Student: The target is riboflavin kinase from the Patescibacteria group: MYQFSGRVITGEGRGKKIGFPTANIDNQSLNLNYGVYLVELLIGAEKTYYQGLLHFGPKKTFNDIISTEIFIDKFSKEIYGQNLKIKVVKKIRNIKKFKNLEDLIRQMNRDKEYLK

The starting design is a 73-residue minibinder: MTREERDEDATFALFARMFDAAERNGSLISFEDRMLIRMFETAFVKKILRRMLREGRNPRIARRLLAEYEAED

Here is the predicted structure of the unmutated complex.
Amino acid sequence: MYQFSGRVITGEGRGKKIGFPTANIDNQSLNLNYGVYLVELLIGAEKTYYQGLLHFGPKKTFNDIISTEIFIDKFSKEIYGQNLKIKVVKKIRNIKKFKNLEDLIRQMNRDKEYLK
Amino acid sequence: MTREERDEDATFALFARMFDAAERNGSLISFEDRMLIRMFETAFVKKILRRMLREGRNPRIARRLLAEYEAED
Repeated sequence: MYQFSGRVITGEGRGKKIGFPTANIDNQSLNLNYGVYLVELLIGAEKTYYQGLLHFGPKKTFNDIISTEIFIDKFSKEIYGQNLKIKVVKKIRNIKKFKNLEDLIRQMNRDKEYLK
Repeated sequence: MTREERDEDATFALFARMFDAAERNGSLISFEDRMLIRMFETAFVKKILRRMLREGRNPRIARRLLAEYEAED
């Protein structure tokens, strides 16, 4: 099972304006194919695992930006600067582009169905 | 109004909010907002930007971003 760590950096993630706020992570050198993944994670020194959805974006983007973003289930944004220890559970889909806003929001809601 | 037209209106409003914020910040679209826009297919983004130009909504930013997309084709 693949595991990695990263620190939460500033920003509210690209999903905030569509109702899916995410934590941006300062680790983009993952040994992982691009995709959306179900993950489990520890925040800082906490001992309880959270579930989340990891978006690991393509290396080739506008201005060569690669993103590592996690939507954390049942969570607020009070973790700026904390380290996350992330355990990748399974890939749920490839990264894709959306034809319209409705499809984007529908996919985000479908992704959240993996969170139990 | 069709489902597609409602979706385009919502997306137009979303882009307008992002671009209004950008105008208050030196006409620079934030990193997060650029990443959100990049989640859409190029054809859809161009469609929304062209509509923004037609309606005179944030025309300087819309023109600049549309040119970026067209240069990538």

How does it sit?

Tutor: All structures and binding outcomes here are computed rather than measured. Residues belong to the binder unless I call them the target's. On helix 1, Asp7 hydrogen-bonds to the backbone of target Leu101 and Glu102. Helix 2 lies along target Gly13, Arg14 and Lys17. Its Met39 and the following loop's Glu41 both form backbone hydrogen bonds with target Phe98, while Phe40 nestles against target Phe98, Asn100, Leu101 and Leu104. Helix 3 adds Phe44, and helix 4 reaches target Phe62.

Student: Taking that as the reference, is the binder improved by Thr11Ala and Leu14Ala?

Tutor: It appears not; predicted binding is far worse. On helix 1, Thr11 grazes target Leu101 and Leu14 rests on target Lys17. The mutant cannot be placed reliably, so I can only infer that the small alanines remove useful packing or support for the fold.

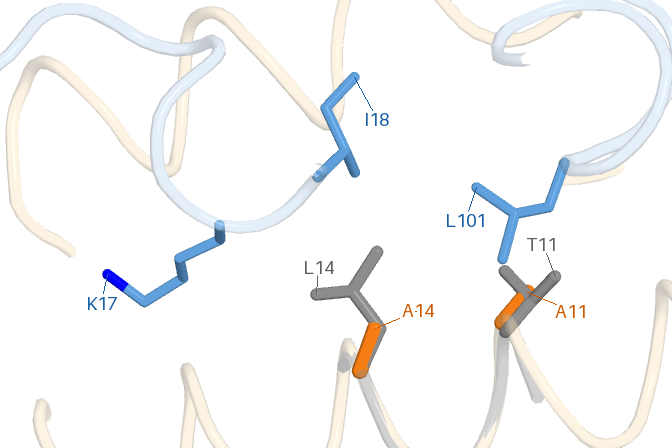
Thr11Ala and Leu14Ala laid onto the reference pose near target Lys17, Ile18 and Leu101, with old side chains gray, new ones orange and target residues blue. The close-ups each come from a single predicted structure, whose polar contacts are dashed; the text counts only contacts that most of the models share.

Student: Would I regret ordering Arg34Leu, Met39Leu and Glu72Gln?

Tutor: Probably; binding is expected to get worse. Leu39 keeps methionine's contacts with target Arg14, Phe98 and Leu104, but positions 34 and 72 both let go of target Phe62. Those losses may matter, though the three effects can't be separated.

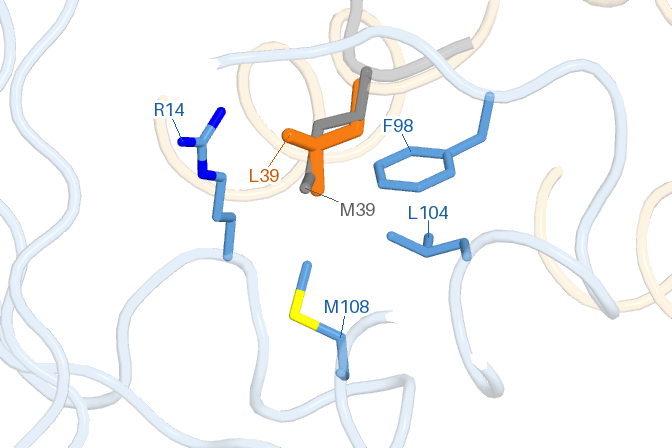
Met39Leu among target Arg14, Phe98 and Leu104.

Student: Is binding impaired by Phe44Tyr and Glu68Pro?

Tutor: Yes, in the prediction. Tyr44 lies against target Lys99 and Asn100 just as phenylalanine does. Pro68 loses target Phe62, as does Glu72. Proline cannot donate a backbone hydrogen bond, so it may distort helix 4.

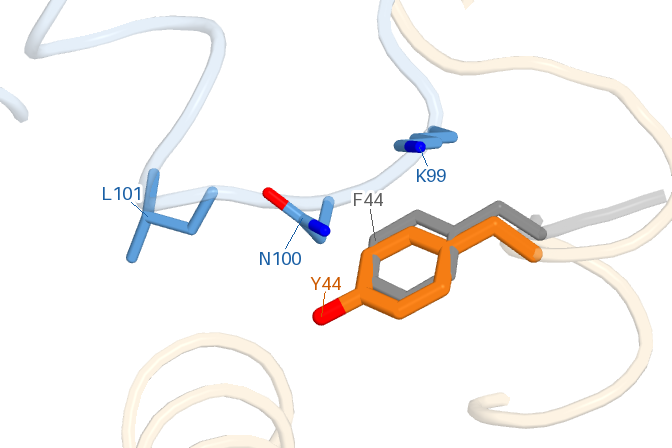
Phe44Tyr beside target Lys99 and Asn100.

Student: Does the binder improve with Asp7Lys and Glu32Asn?

Tutor: It appears not; modelled binding worsens. Asn32 keeps target Gly13 and adds contact with target Arg14 and a hydrogen bond to target Asn24. Lys7, however, loses aspartate's bonds to the backbone of target Leu101 and Glu102. Aspartate can accept hydrogen bonds from exposed amides at the start of a helix and lysine cannot, which may explain the decline.

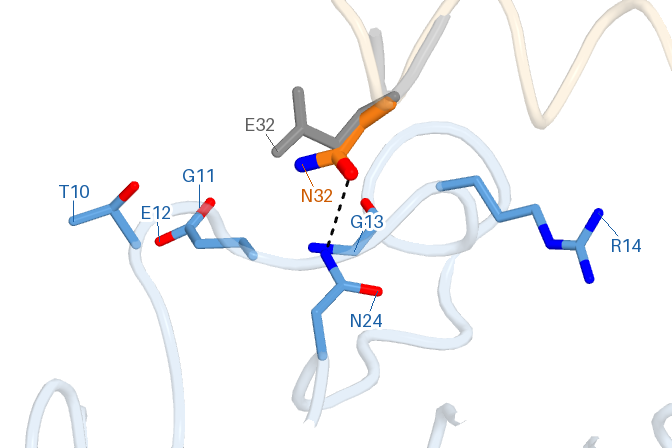
Glu32Asn near target Gly13, Arg14 and Asn24.

Student: Is Phe31Trp with Phe44Ile and Glu68Ser an order I'd regret?

Tutor: Probably; computed binding gets much worse. Position 31 moves from target Ile65 to target Asn24, Ile44 keeps target Lys99 but loses target Asn100, and Ser68 has no lasting contact. Asp7 also loses its hold on target Leu101, so the damage may be spread across several places.

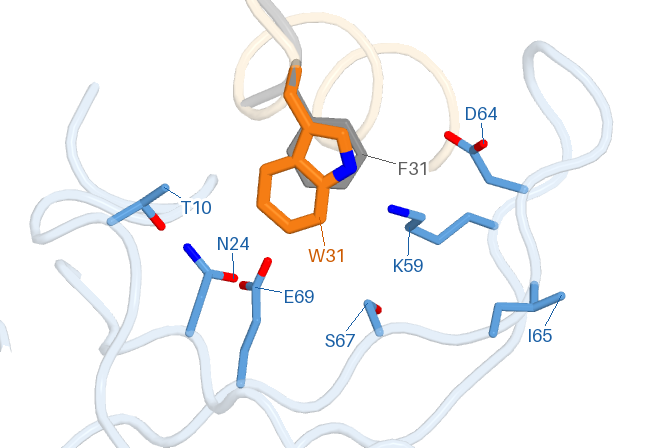
Phe31Trp with target Asn24, Lys59 and Ile65.

Student: Do Glu32Lys, Leu36Met and Arg38Tyr impair binding?

Tutor: Yes, they are predicted to, and the binder shifts. All three sit on helix 2. Lys32 leaves target Gly13, Met36 gives up leucine's packing against target Arg14 and Ile18, and Tyr38 loses target Phe62 while keeping its backbone bond to target Lys97. A new lysine may be unwelcome on so positively charged a surface.

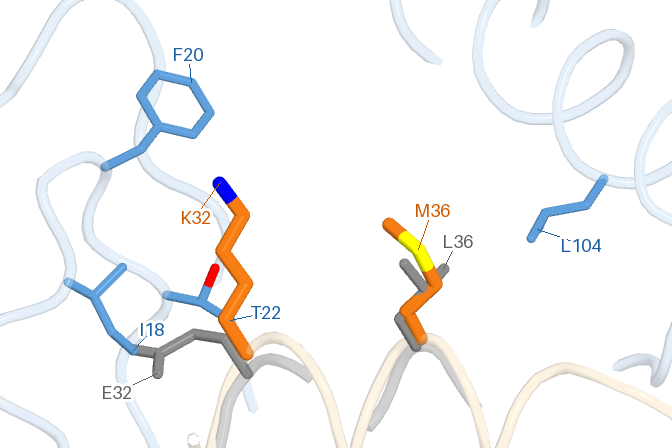
Glu32Lys and Leu36Met near target Ile18, Phe20, Thr22 and Leu104, with the reference laid onto the new pose.

Student: Is the binder improved by Phe44Lys and Glu68Ala?

Tutor: It appears not; predicted binding falls sharply. Lys44 still touches target Lys99 and Asn100, but plausibly suffers from sitting beside another lysine. Ala68 and Glu72 lose target Phe62, and Phe40 parts from target Phe98.

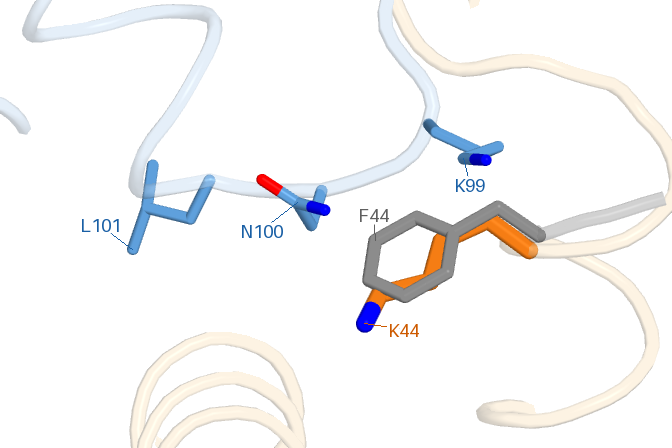
Phe44Lys beside target Lys99 and Asn100.

Student: Binding-wise, would I regret Arg3Trp and Phe40Leu?

Tutor: Probably; the prediction is far worse. Trp3 keeps target Glu102 and even hydrogen-bonds to it. But Leu40 holds only target Asn100 and Leu104, losing target Phe98 and Leu101, and the binder shifts. Leucine seems too small to span the hydrophobic patch that the ring covers.

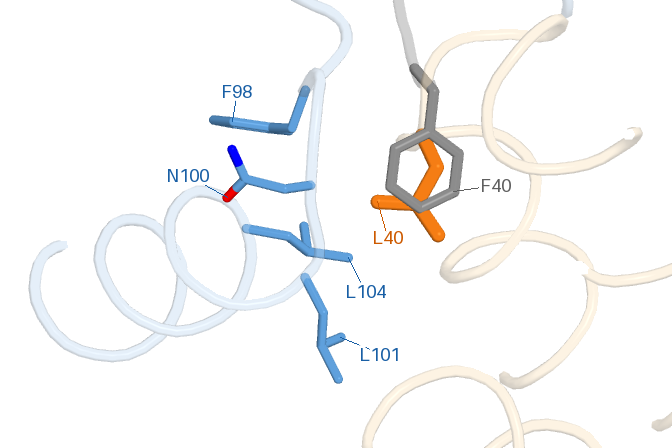
Phe40Leu with target Phe98, Asn100, Leu101 and Leu104.

Student: Is binding impaired by Met35Asn and Glu41Lys?

Tutor: Yes, severely in the model, and the binder docks differently. Asn35 loses methionine's contact with target Arg14. Position 41 abandons target Lys97, Phe98 and Lys99 for target Asn31 and Leu32. The two target lysines probably welcome a glutamate and repel a lysine.

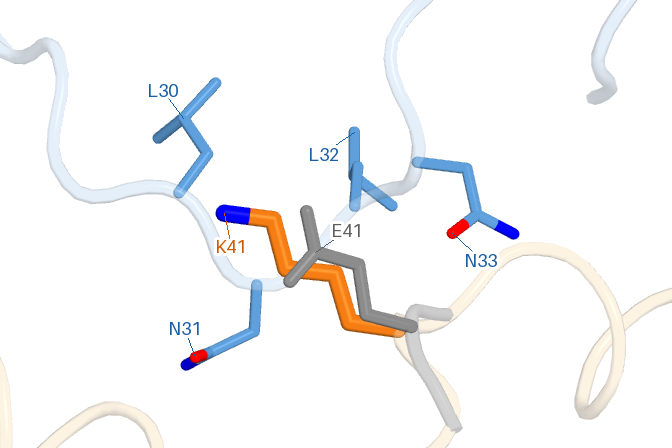
Glu41Lys near target Asn31 and Leu32, with the reference laid onto the new pose.

Student: Do Phe31Glu and Glu70Leu improve the binder?

Tutor: It appears so; predicted binding is better, and this design becomes the reference. On helix 2, Phe31 leans on target Ile65, whereas Glu31 forms a salt bridge with target Lys59. Position 70 has no stable target contact before or after. The charge pair is the likelier cause, though Leu70 could help through the binder's own fold.

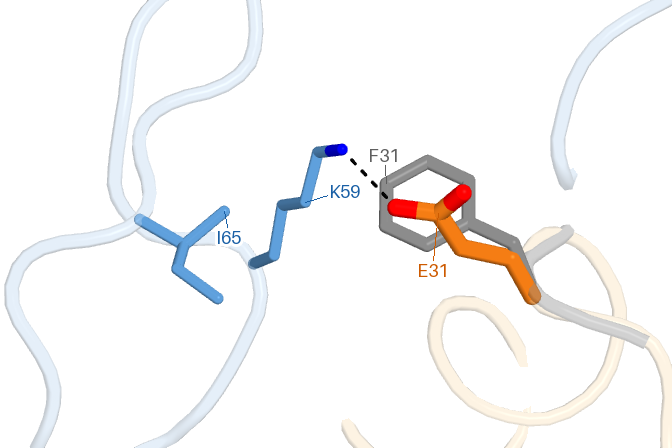
Phe31Glu with target Lys59 and Ile65.

Student: From that reference, would I regret ordering Met39Glu, Phe40Ile and Phe44Asp?

Tutor: Probably; expected binding gets much worse, even though Glu39 forms a salt bridge with target Arg14 and Asp44 with target Lys99. Ile40 loses target Phe98 and Leu104, Asp44 loses target Asn100, and Asp7 slips off target Leu101. Here, charge pairs apparently cannot make up for lost packing.

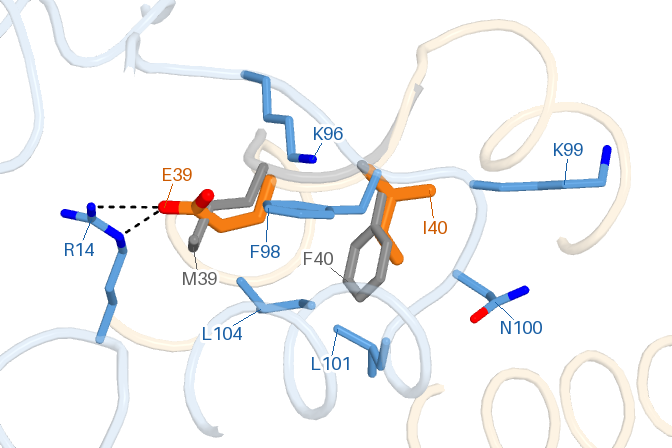
Met39Glu and Phe40Ile among target Arg14, Phe98, Leu101 and Leu104.

Student: Do Asp7Lys and Glu32Asn impair binding on this newer reference?

Tutor: Yes, the prediction is again worse. Asn32 adds target Arg14, while Lys7 touches target Asn100 and Glu102 without aspartate's hydrogen bonds. In both steps Thr11 picks up a bond to the backbone of target Leu101, which seems insufficient compensation.

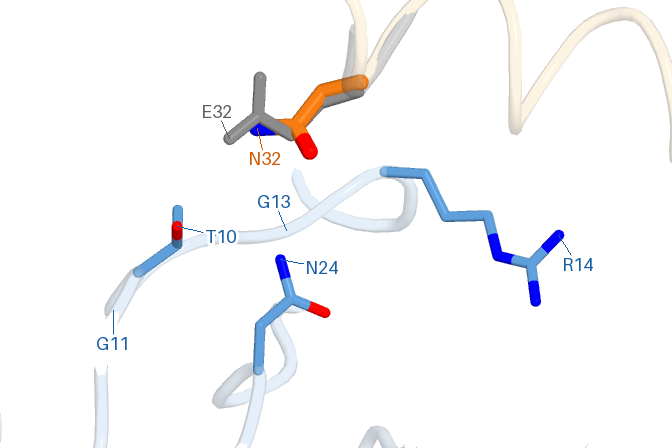
Glu32Asn beside target Gly13, Arg14 and Asn24.

Student: Is the binder improved by Ala10Met, Met35Ile and Glu41Leu?

Tutor: It appears not; computed binding is far worse, with no trustworthy placement. In the reference, Ala10 brushes target Leu101, Met35 meets target Arg14 and Lys59, and Glu41 lies along target Lys97 to Lys99. Crowding at position 10 or the lost charge at 41 could be responsible, but there are no reliable new contacts to check.

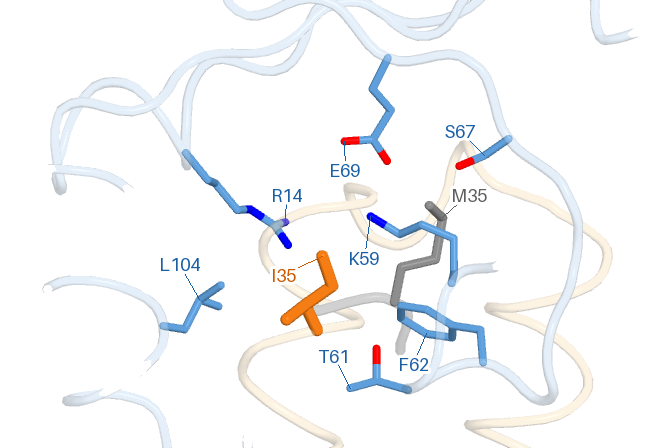
Met35Ile near target Arg14 and Lys59.

Student: Would Asp33Trp, Met35Glu and Glu41Tyr be an order to regret?

Tutor: Probably; modelled binding drops a long way. Trp33 still touches target Lys17 but loses the salt bridge. Glu35 gains one with target Lys59, yet sits near the like charge of target Glu69. Tyr41 keeps glutamate's contacts without its charge. Removing two acids from beside target lysines may be the main cost.

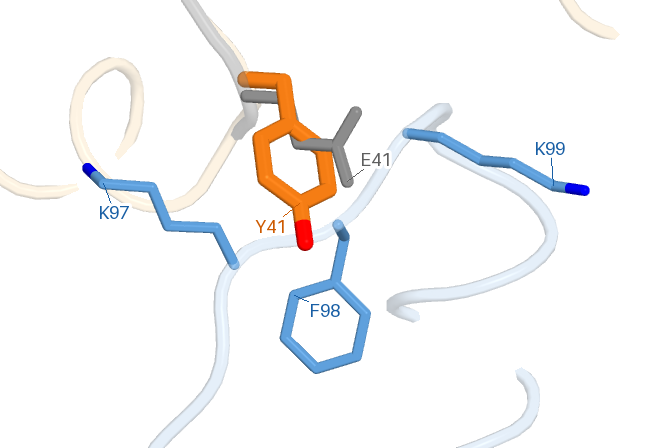
Glu41Tyr along target Lys97, Phe98 and Lys99.

Student: Is binding impaired by Leu14Tyr and Glu31Asp?

Tutor: Yes, greatly, according to the prediction. The binder shifts: position 14 trades target Lys17 and Ile18 for target Leu101, which Asp7 loses. Asp31 touches target Thr10 and no longer pairs with target Lys59. Tyrosine may be too bulky, aspartate too short, or both.

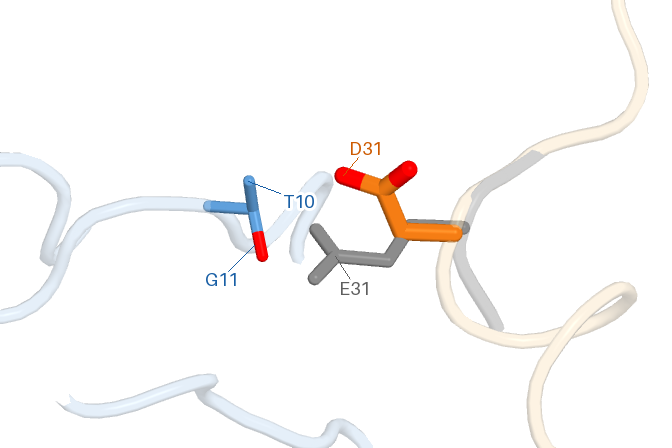
Glu31Asp near target Thr10 and Gly11, with the reference laid onto the new pose.

Student: Does the binder improve with Arg3Trp and Glu32Asp?

Tutor: It appears not; predicted binding is about the same, so the reference stays. Trp3 gives up a salt bridge to target Glu102 but lies against it and target Asn100. Asp32 adds hydrogen bonds to target Asn24 and the backbone of target Gly13. The gains and the loss may cancel.

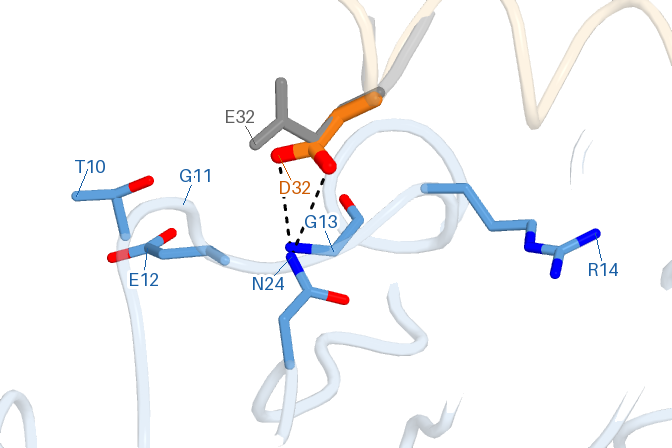
Glu32Asp with target Gly13 and Asn24.

Student: Would I regret ordering Glu31Lys, Glu41Val and Phe44Ile?

Tutor: Probably; binding is expected to be far worse, and no dependable docking emerges. In the reference, Glu31 pairs with target Lys59, while Glu41 and Phe44 both meet target Lys99. Reversing one negative charge and removing another presumably suits these lysines poorly, and losing the ring may add to that.

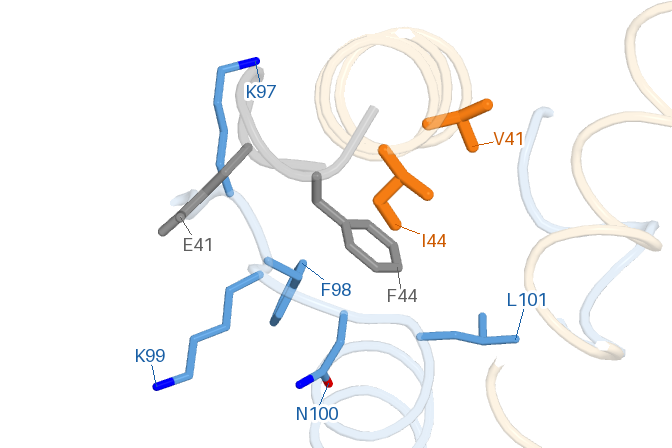
Glu41Val and Phe44Ile laid onto the reference pose beside target Lys97 to Leu101.

Student: Is binding impaired by Glu32Asn, Met35Ala and Arg38Glu?

Tutor: Not at all; predicted binding is enhanced, and all three helix 2 mutations join the reference. Glu38 keeps the backbone bond to target Lys97 and now rests on target Lys60, hydrogen-bonding to its backbone. Asn32 adds target Arg14, and the small Ala35 still touches target Arg14 and Lys59. Replacing arginine with an acid plausibly suits this basic surface, though no mutation is isolated here.

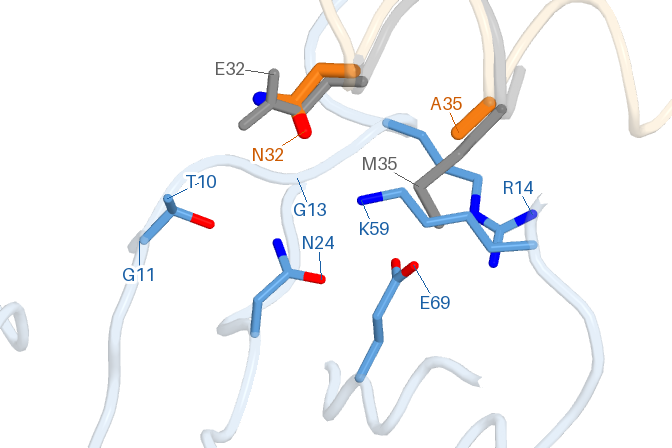
Glu32Asn and Met35Ala near target Gly13, Arg14 and Lys59.

Student: Which design comes out best overall?

Tutor: The one carrying Phe31Glu, Glu32Asn, Met35Ala, Arg38Glu and Glu70Leu. It is predicted to bind far better than the start, with a confidently modelled interface in which Glu31 now pairs with target Lys60. Its sequence is: MTREERDEDATFALFARMFDAAERNGSLISENDRALIEMFETAFVKKILRRMLREGRNPRIARRLLAEYLAED

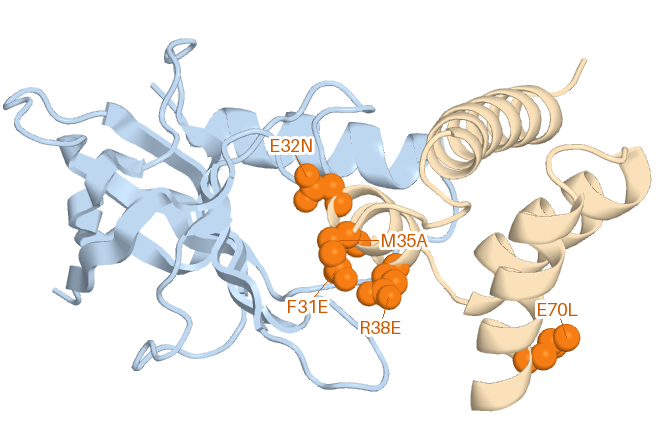
The whole final complex, with the target pale blue, the binder pale orange and side chains that differ from the start as orange spheres.

Student: So what does this target want from a binder?

Tutor: Every step combines mutations, so single-position preferences are inferences. The predictions favor a hydrophobic centre, with Phe40 spanning target Phe98, Leu101 and Leu104, flanked by backbone hydrogen bonds from Met39 and Glu41. They also favor keeping Phe44 against target Lys99 and Asn100, leucines at 14 and 36 near target Lys17 and Ile18, and Asp7 as an acceptor for the target's helix backbone.

Around that centre, they favor acids facing the target's lysines: Glu31, Asp33, Glu38 and Glu41. A short polar side chain fits at 32, and alanine can suffice at 35. They argue against lysine at 7, 31, 32, 41 or 44, proline in helix 4, smaller side chains at 40, and giving up central packing for extra salt bridges.